# Mutations in an antibody Fv against a bacterial CHY-type domain

The surface that this Fv covers on its target, a bacterial CHY-type domain-containing protein, is mostly loop. It includes much of the N-terminal segment and a second patch where a helix runs into a loop. All structures and binding effects here are computed rather than measured, so they may be mistaken.

Target sequence: MIYGINTDKCGRCVHYHTKNDIAALECRRCQQFFACYQCHDQLRDHKFVPMPVKNTRPIQCGNCGYRLTVDQYQTYQCPQCGHEFNYKCSKHKNIYFEN

Starting design: VH: EVQLVQSGAEVKKPGSSVKVSCKASGGTVRNYNISWVRQAPGQGLEWMGAIIMLSDWTNYAQKFQGRVTITADESTSTAYMELSSLRSEDTAVYYCARMDTNTYLIDYWGQGTLVTVSS VL: NFMLTQPHSVSESPGKTVTISCTRSSGNIGMNYVQWYQQRPGSAPTTVIYEDSKRSSGVPDRFSGSIDSSSNSASLTISGLKTEDEADYYCQSFDNEAQSVVFGGGTKLTVL

Residues labelled VH or VL belong to the binder, and numbering is sequential along each chain rather than by an antibody scheme. Each design adds one mutation to the best design so far and is compared with it.

## VH W57H

VH Trp57 in CDR-H2 becomes histidine. The starting design has no reliable pose on the target, so the tryptophan's contacts in it are unknown. The mutation is predicted to be deleterious and is dropped. The pose remains uncertain, but a smaller, more polar ring plausibly offers less surface for packing.

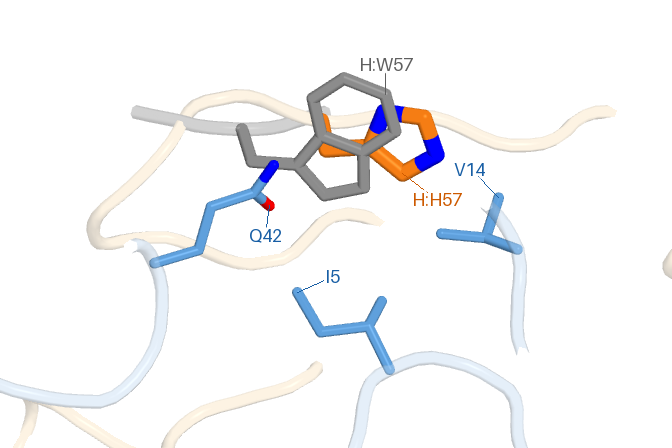
VH W57H, with the old side chain in gray, the new one in orange, and target Ile5, Val14 and Gln42 in blue. The close-ups each come from a single predicted structure, whose polar contacts are dashed; some don't hold up in repeat predictions, and the text doesn't count them.

## VL Y33L

Leucine replaces VL Tyr33 in CDR-L1, whose contacts in the starting design are also unknown. The predicted effect is deleterious, so tyrosine stays. This design cannot be placed reliably either, and the loss of the aromatic ring or its hydroxyl is only a possible cause.

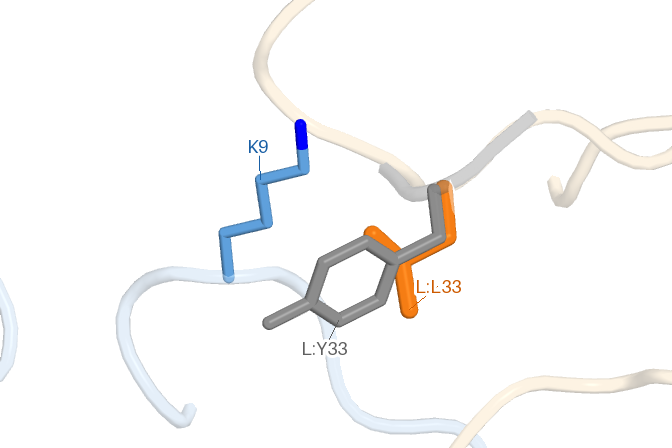
VL Y33L beside target Lys9.

## VH N33L

VH Asn33 in CDR-H1, another residue with no assignable contacts, becomes leucine. This is predicted to be beneficial and gives a new best design so far. The Fv now has a defined pose, in which the leucine just grazes target Asn6. So light a contact does not explain the gain.

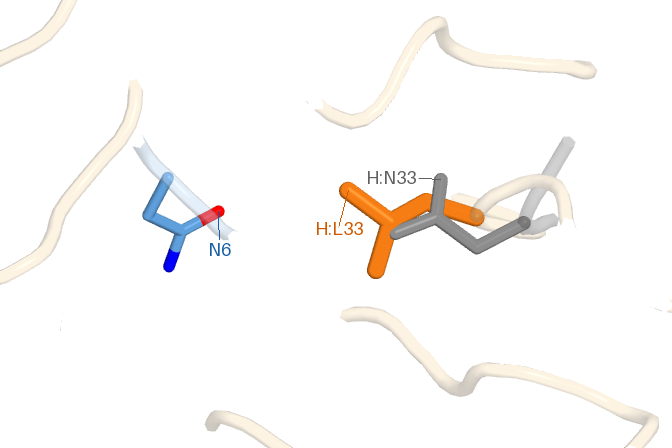
VH N33L beside target Asn6.

## VH L54D

VH Leu54 in CDR-H2 rests against target Leu43 and Arg44 and is changed to aspartate. The mutation is predicted to be strongly deleterious and is not kept. No dependable pose remains. Although an aspartate could in principle pair with the arginine, this spot appears to need nonpolar packing, and burying a charge is costly.

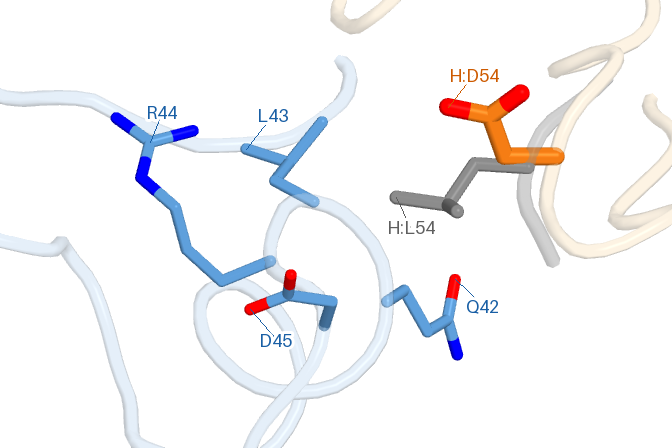
VH L54D with target Gln42, Leu43, Arg44 and Asp45.

## VH T101L

Leucine replaces VH Thr101 in CDR-H3. The threonine side chain hydrogen-bonds to the backbone of target Gly4, while its own backbone pairs with that of target Asn6. A strongly deleterious effect is predicted, and threonine stays. The pose becomes uncertain, probably because leucine adds bulk and cannot replace the hydroxyl's bond.

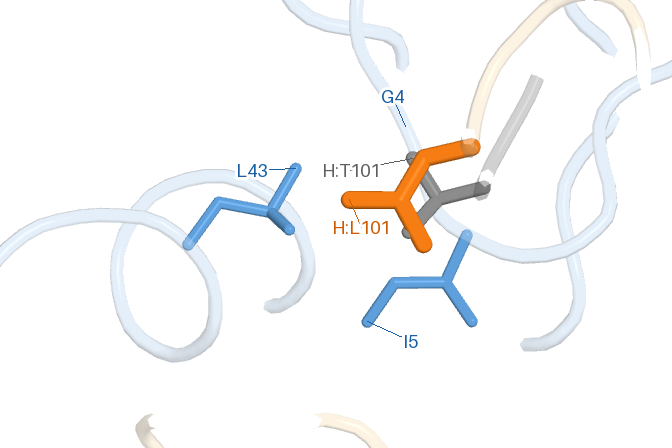
VH T101L with target Gly4, Ile5 and Leu43.

## VH T101R

The same VH Thr101, bonded to target Gly4 and Asn6, becomes arginine. This too is predicted to be strongly deleterious and is dropped. The Fv again lacks a reliable placement. A long, charged side chain is likely a poor fit so close to the target's backbone, even though it can donate hydrogen bonds.

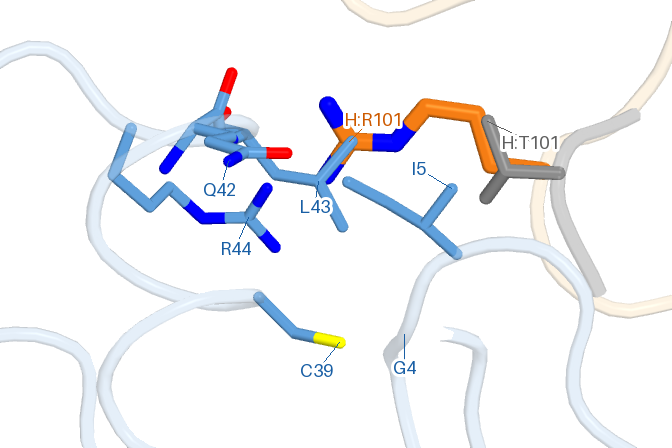
VH T101R laid onto the earlier design's pose, with target Gly4, Ile5, Cys39, Gln42, Leu43 and Arg44.

## VL M31Q

VL Met31 in CDR-L1 lies against target Asp8 and shares a backbone hydrogen bond with target Lys9. Changing it to glutamine is predicted to be neutral, so the best design so far is unchanged. Glutamine keeps both contacts, and neighboring VL Asn32 now also touches target Asp8. The two flexible side chains are similar in length and seem interchangeable here.

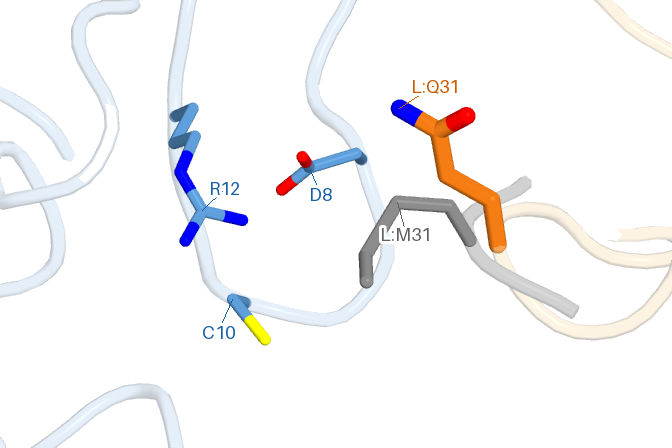
VL M31Q with target Asp8, Cys10 and Arg12.

## VL D52R

VL Asp52 in CDR-L2, which forms a salt bridge with target Lys9, becomes arginine. The charge reversal is predicted to be strongly deleterious, and aspartate is retained. The design has no settled pose, most likely because an attractive pair has become two positive charges facing each other.

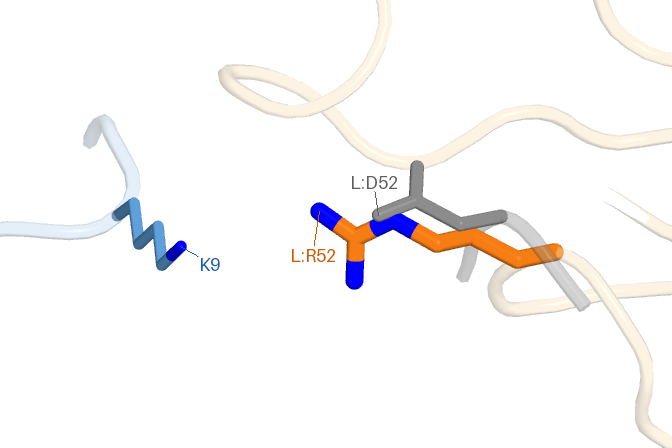
VL D52R beside target Lys9.

## VL M31V

Valine replaces VL Met31, the residue that touches target Asp8 and pairs with the backbone of target Lys9. The mutation is predicted to be beneficial and is carried forward with VH N33L. Both contacts persist, while VL Asn96 loses a hydrogen bond to the backbone of target Asn6. The contacts do not account for the gain, though a short, branched side chain may steady the loop better than methionine or glutamine.

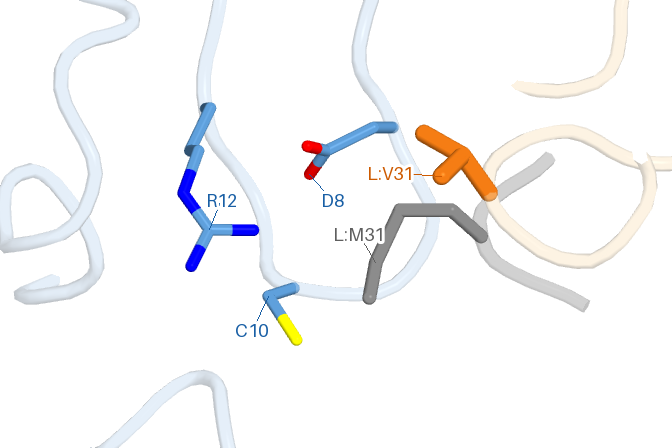
VL M31V with target Asp8, Cys10 and Arg12.

## VH T101Y

VH Thr101, still bonded to the target backbone at Gly4 and Asn6, becomes tyrosine. The predicted effect is strongly deleterious, and the mutation is discarded. No trustworthy pose emerges. Tyrosine has a hydroxyl, but carries it at the far end of a large ring, where it probably cannot stand in for threonine's.

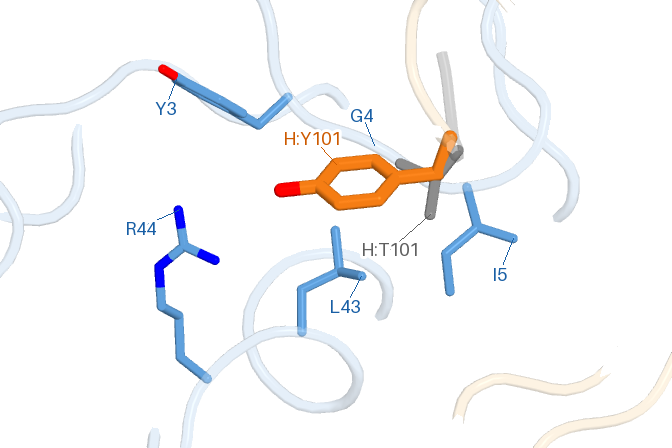
VH T101Y with target Tyr3, Gly4, Ile5, Leu43 and Arg44.

## VH Y104N

VH Tyr104 in CDR-H3 leans on target Asn6 and hydrogen-bonds to the target backbone at Asn6 and Thr7. Replacing it with asparagine is predicted to be strongly beneficial, and the mutation joins the best design so far.

The asparagine keeps the bond to the backbone of target Thr7 and bonds to the side chain of target Asn6. New hydrogen bonds also link VH Asn31 to the backbone of target Leu43, the VH Thr101 backbone to that of target Thr7, and VL Asn96 to target Asp8. Meanwhile, VH Asn102 loses its packing against target Tyr3, and VL Gln99 its bond to target Asn6. The smaller side chain may let the surrounding loops settle more closely onto the target.

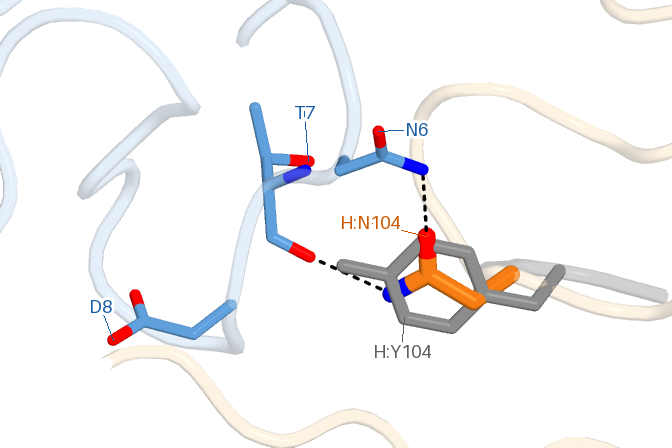
VH Y104N with target Asn6, Thr7 and Asp8.

## VH T101I

Isoleucine replaces VH Thr101, which now bonds to the target backbone at Gly4, Asn6 and Thr7. This is predicted to be strongly deleterious, so threonine remains. Isoleucine contacts target Ile5 and keeps the backbone bond with target Asn6, but loses those to Gly4 and Thr7. Further out, VH Asn31 loses its bond to target Leu43, and VH Leu54 no longer touches target Leu43 or Arg44. Since isoleucine is branched like threonine, the missing hydroxyl and extra bulk are the likely causes.

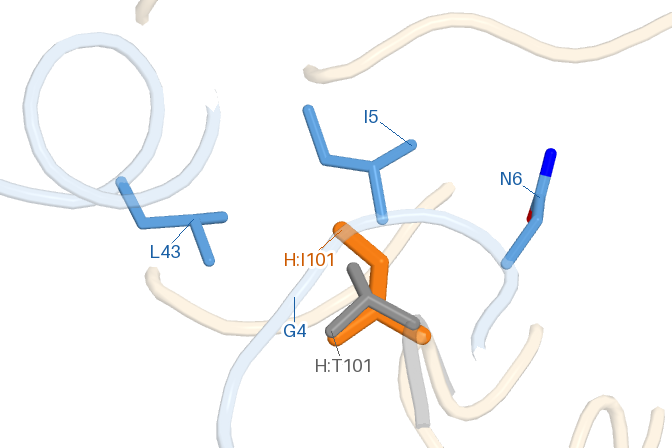
VH T101I with target Gly4, Ile5, Asn6 and Leu43.

## VH N31I

VH Asn31 in CDR-H1, hydrogen-bonded to the backbone of target Leu43, becomes isoleucine. A neutral effect is predicted, and the mutation is not adopted. Isoleucine only brushes target Leu43 and Arg44, which suggests that the lost bond contributes little on its own.

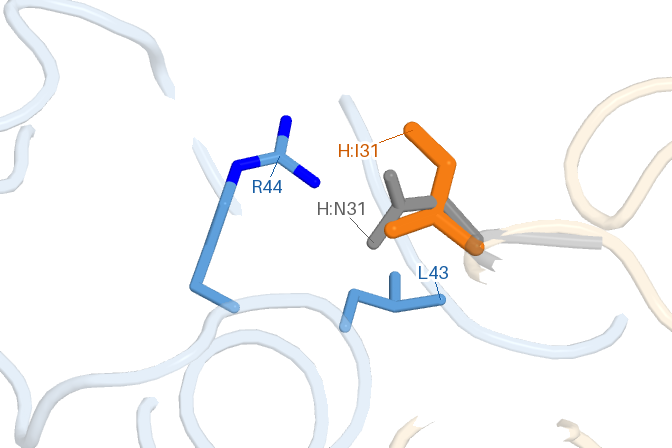
VH N31I with target Leu43 and Arg44.

## VL N32Y

VL Asn32 in CDR-L1 sits against target Asp8 and is changed to tyrosine. The mutation is predicted to be neutral, and asparagine stays. The ring contacts target Thr7 and Asp8, and VH Leu54 now reaches target Asp45. VH Asn102 gains packing against target Tyr3 and a bond to the backbone of target Gly4, but gives up its side-chain bonds to target Ile2 and Thr7. VL Asn96 also loses its bond to target Asp8. The gains and losses appear to cancel.

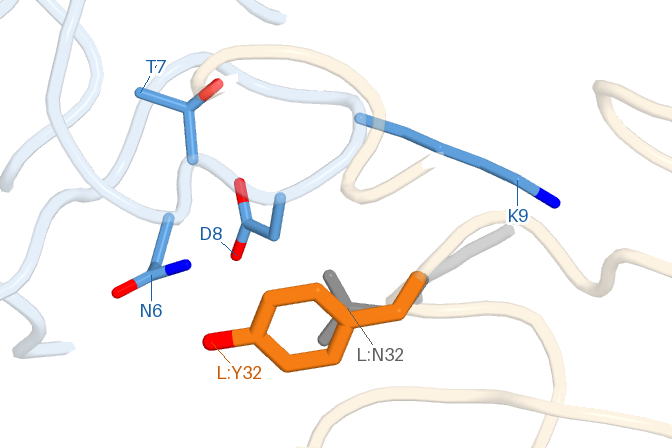
VL N32Y with target Asn6, Thr7, Asp8 and Lys9.

## VL N96I

VL Asn96 in CDR-L3 hydrogen-bonds to target Asp8. Isoleucine in its place is predicted to be neutral and is not carried forward. The new side chain lies against target Val14 and His17, while VL Gln99 loses its packing and hydrogen bond with that histidine. The added nonpolar contact may roughly offset what is lost.

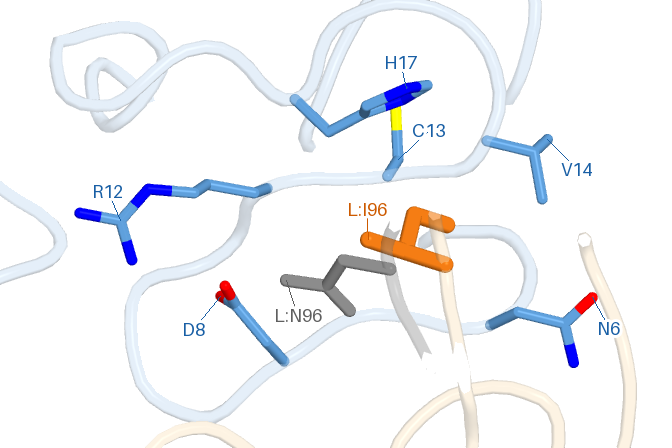
VL N96I with target Asn6, Asp8, Arg12, Cys13, Val14 and His17.

## VL N96Y

The same VL Asn96, bonded to target Asp8, becomes tyrosine. This is predicted to be deleterious, leaving the best design so far as it is. The ring presses against target Asp8 and His17, and VL Gln99 again loses its contacts with the histidine. Tyrosine incurs the same losses as isoleucine without reaching target Val14, which, along with its bulk, may explain the difference.

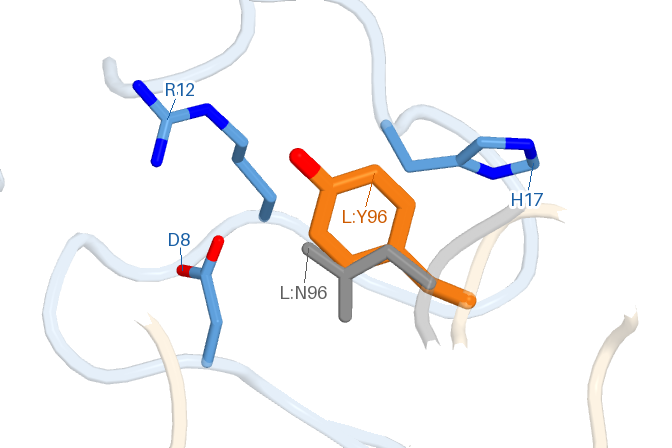
VL N96Y with target Asp8, Arg12 and His17.

## The resulting design

The best design overall carries VH N33L, VL M31V and VH Y104N. Together they are predicted to be strongly beneficial relative to the start, and the modelled interface is well defined.

Final design: VH: EVQLVQSGAEVKKPGSSVKVSCKASGGTVRNYLISWVRQAPGQGLEWMGAIIMLSDWTNYAQKFQGRVTITADESTSTAYMELSSLRSEDTAVYYCARMDTNTNLIDYWGQGTLVTVSS VL: NFMLTQPHSVSESPGKTVTISCTRSSGNIGVNYVQWYQQRPGSAPTTVIYEDSKRSSGVPDRFSGSIDSSSNSASLTISGLKTEDEADYYCQSFDNEAQSVVFGGGTKLTVL

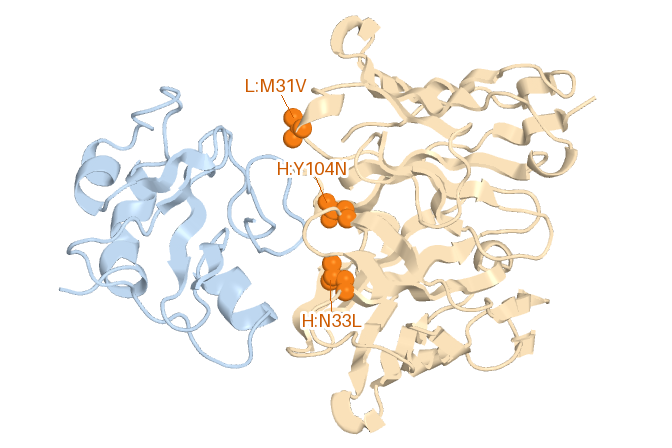
The whole final complex, with the target in pale blue, the binder in pale orange and the side chains that differ from the start as orange spheres.

## What this target wants from a binder

The predictions favor short polar side chains in CDR-H3, where VH Thr101, Asn102 and Asn104 hydrogen-bond to the target's N-terminal loop, often to its backbone. In CDR-H2 they favor nonpolar bulk: in the final model, VH Leu54 rests on target Leu43 and Arg44, and VH Trp57 covers target Ile5, Val14 and Gln42. Leucine is also preferred to asparagine at VH position 33, for reasons the contacts leave open.

Around target Lys9, the predictions favor the negative charge of VL Asp52 and the aromatic ring of VL Tyr33, with a compact VL Val31 against target Asp8. VH position 31 and VL positions 32 and 96 each tolerate a quite different side chain, but with no predicted gain.

The changes to avoid, by these predictions, are larger side chains at VH position 101, a return to tyrosine at VH 104, aspartate at VH 54 and arginine at VL 52. Histidine at VH 57, leucine at VL 33 and tyrosine at VL 96 carry smaller but clear predicted costs.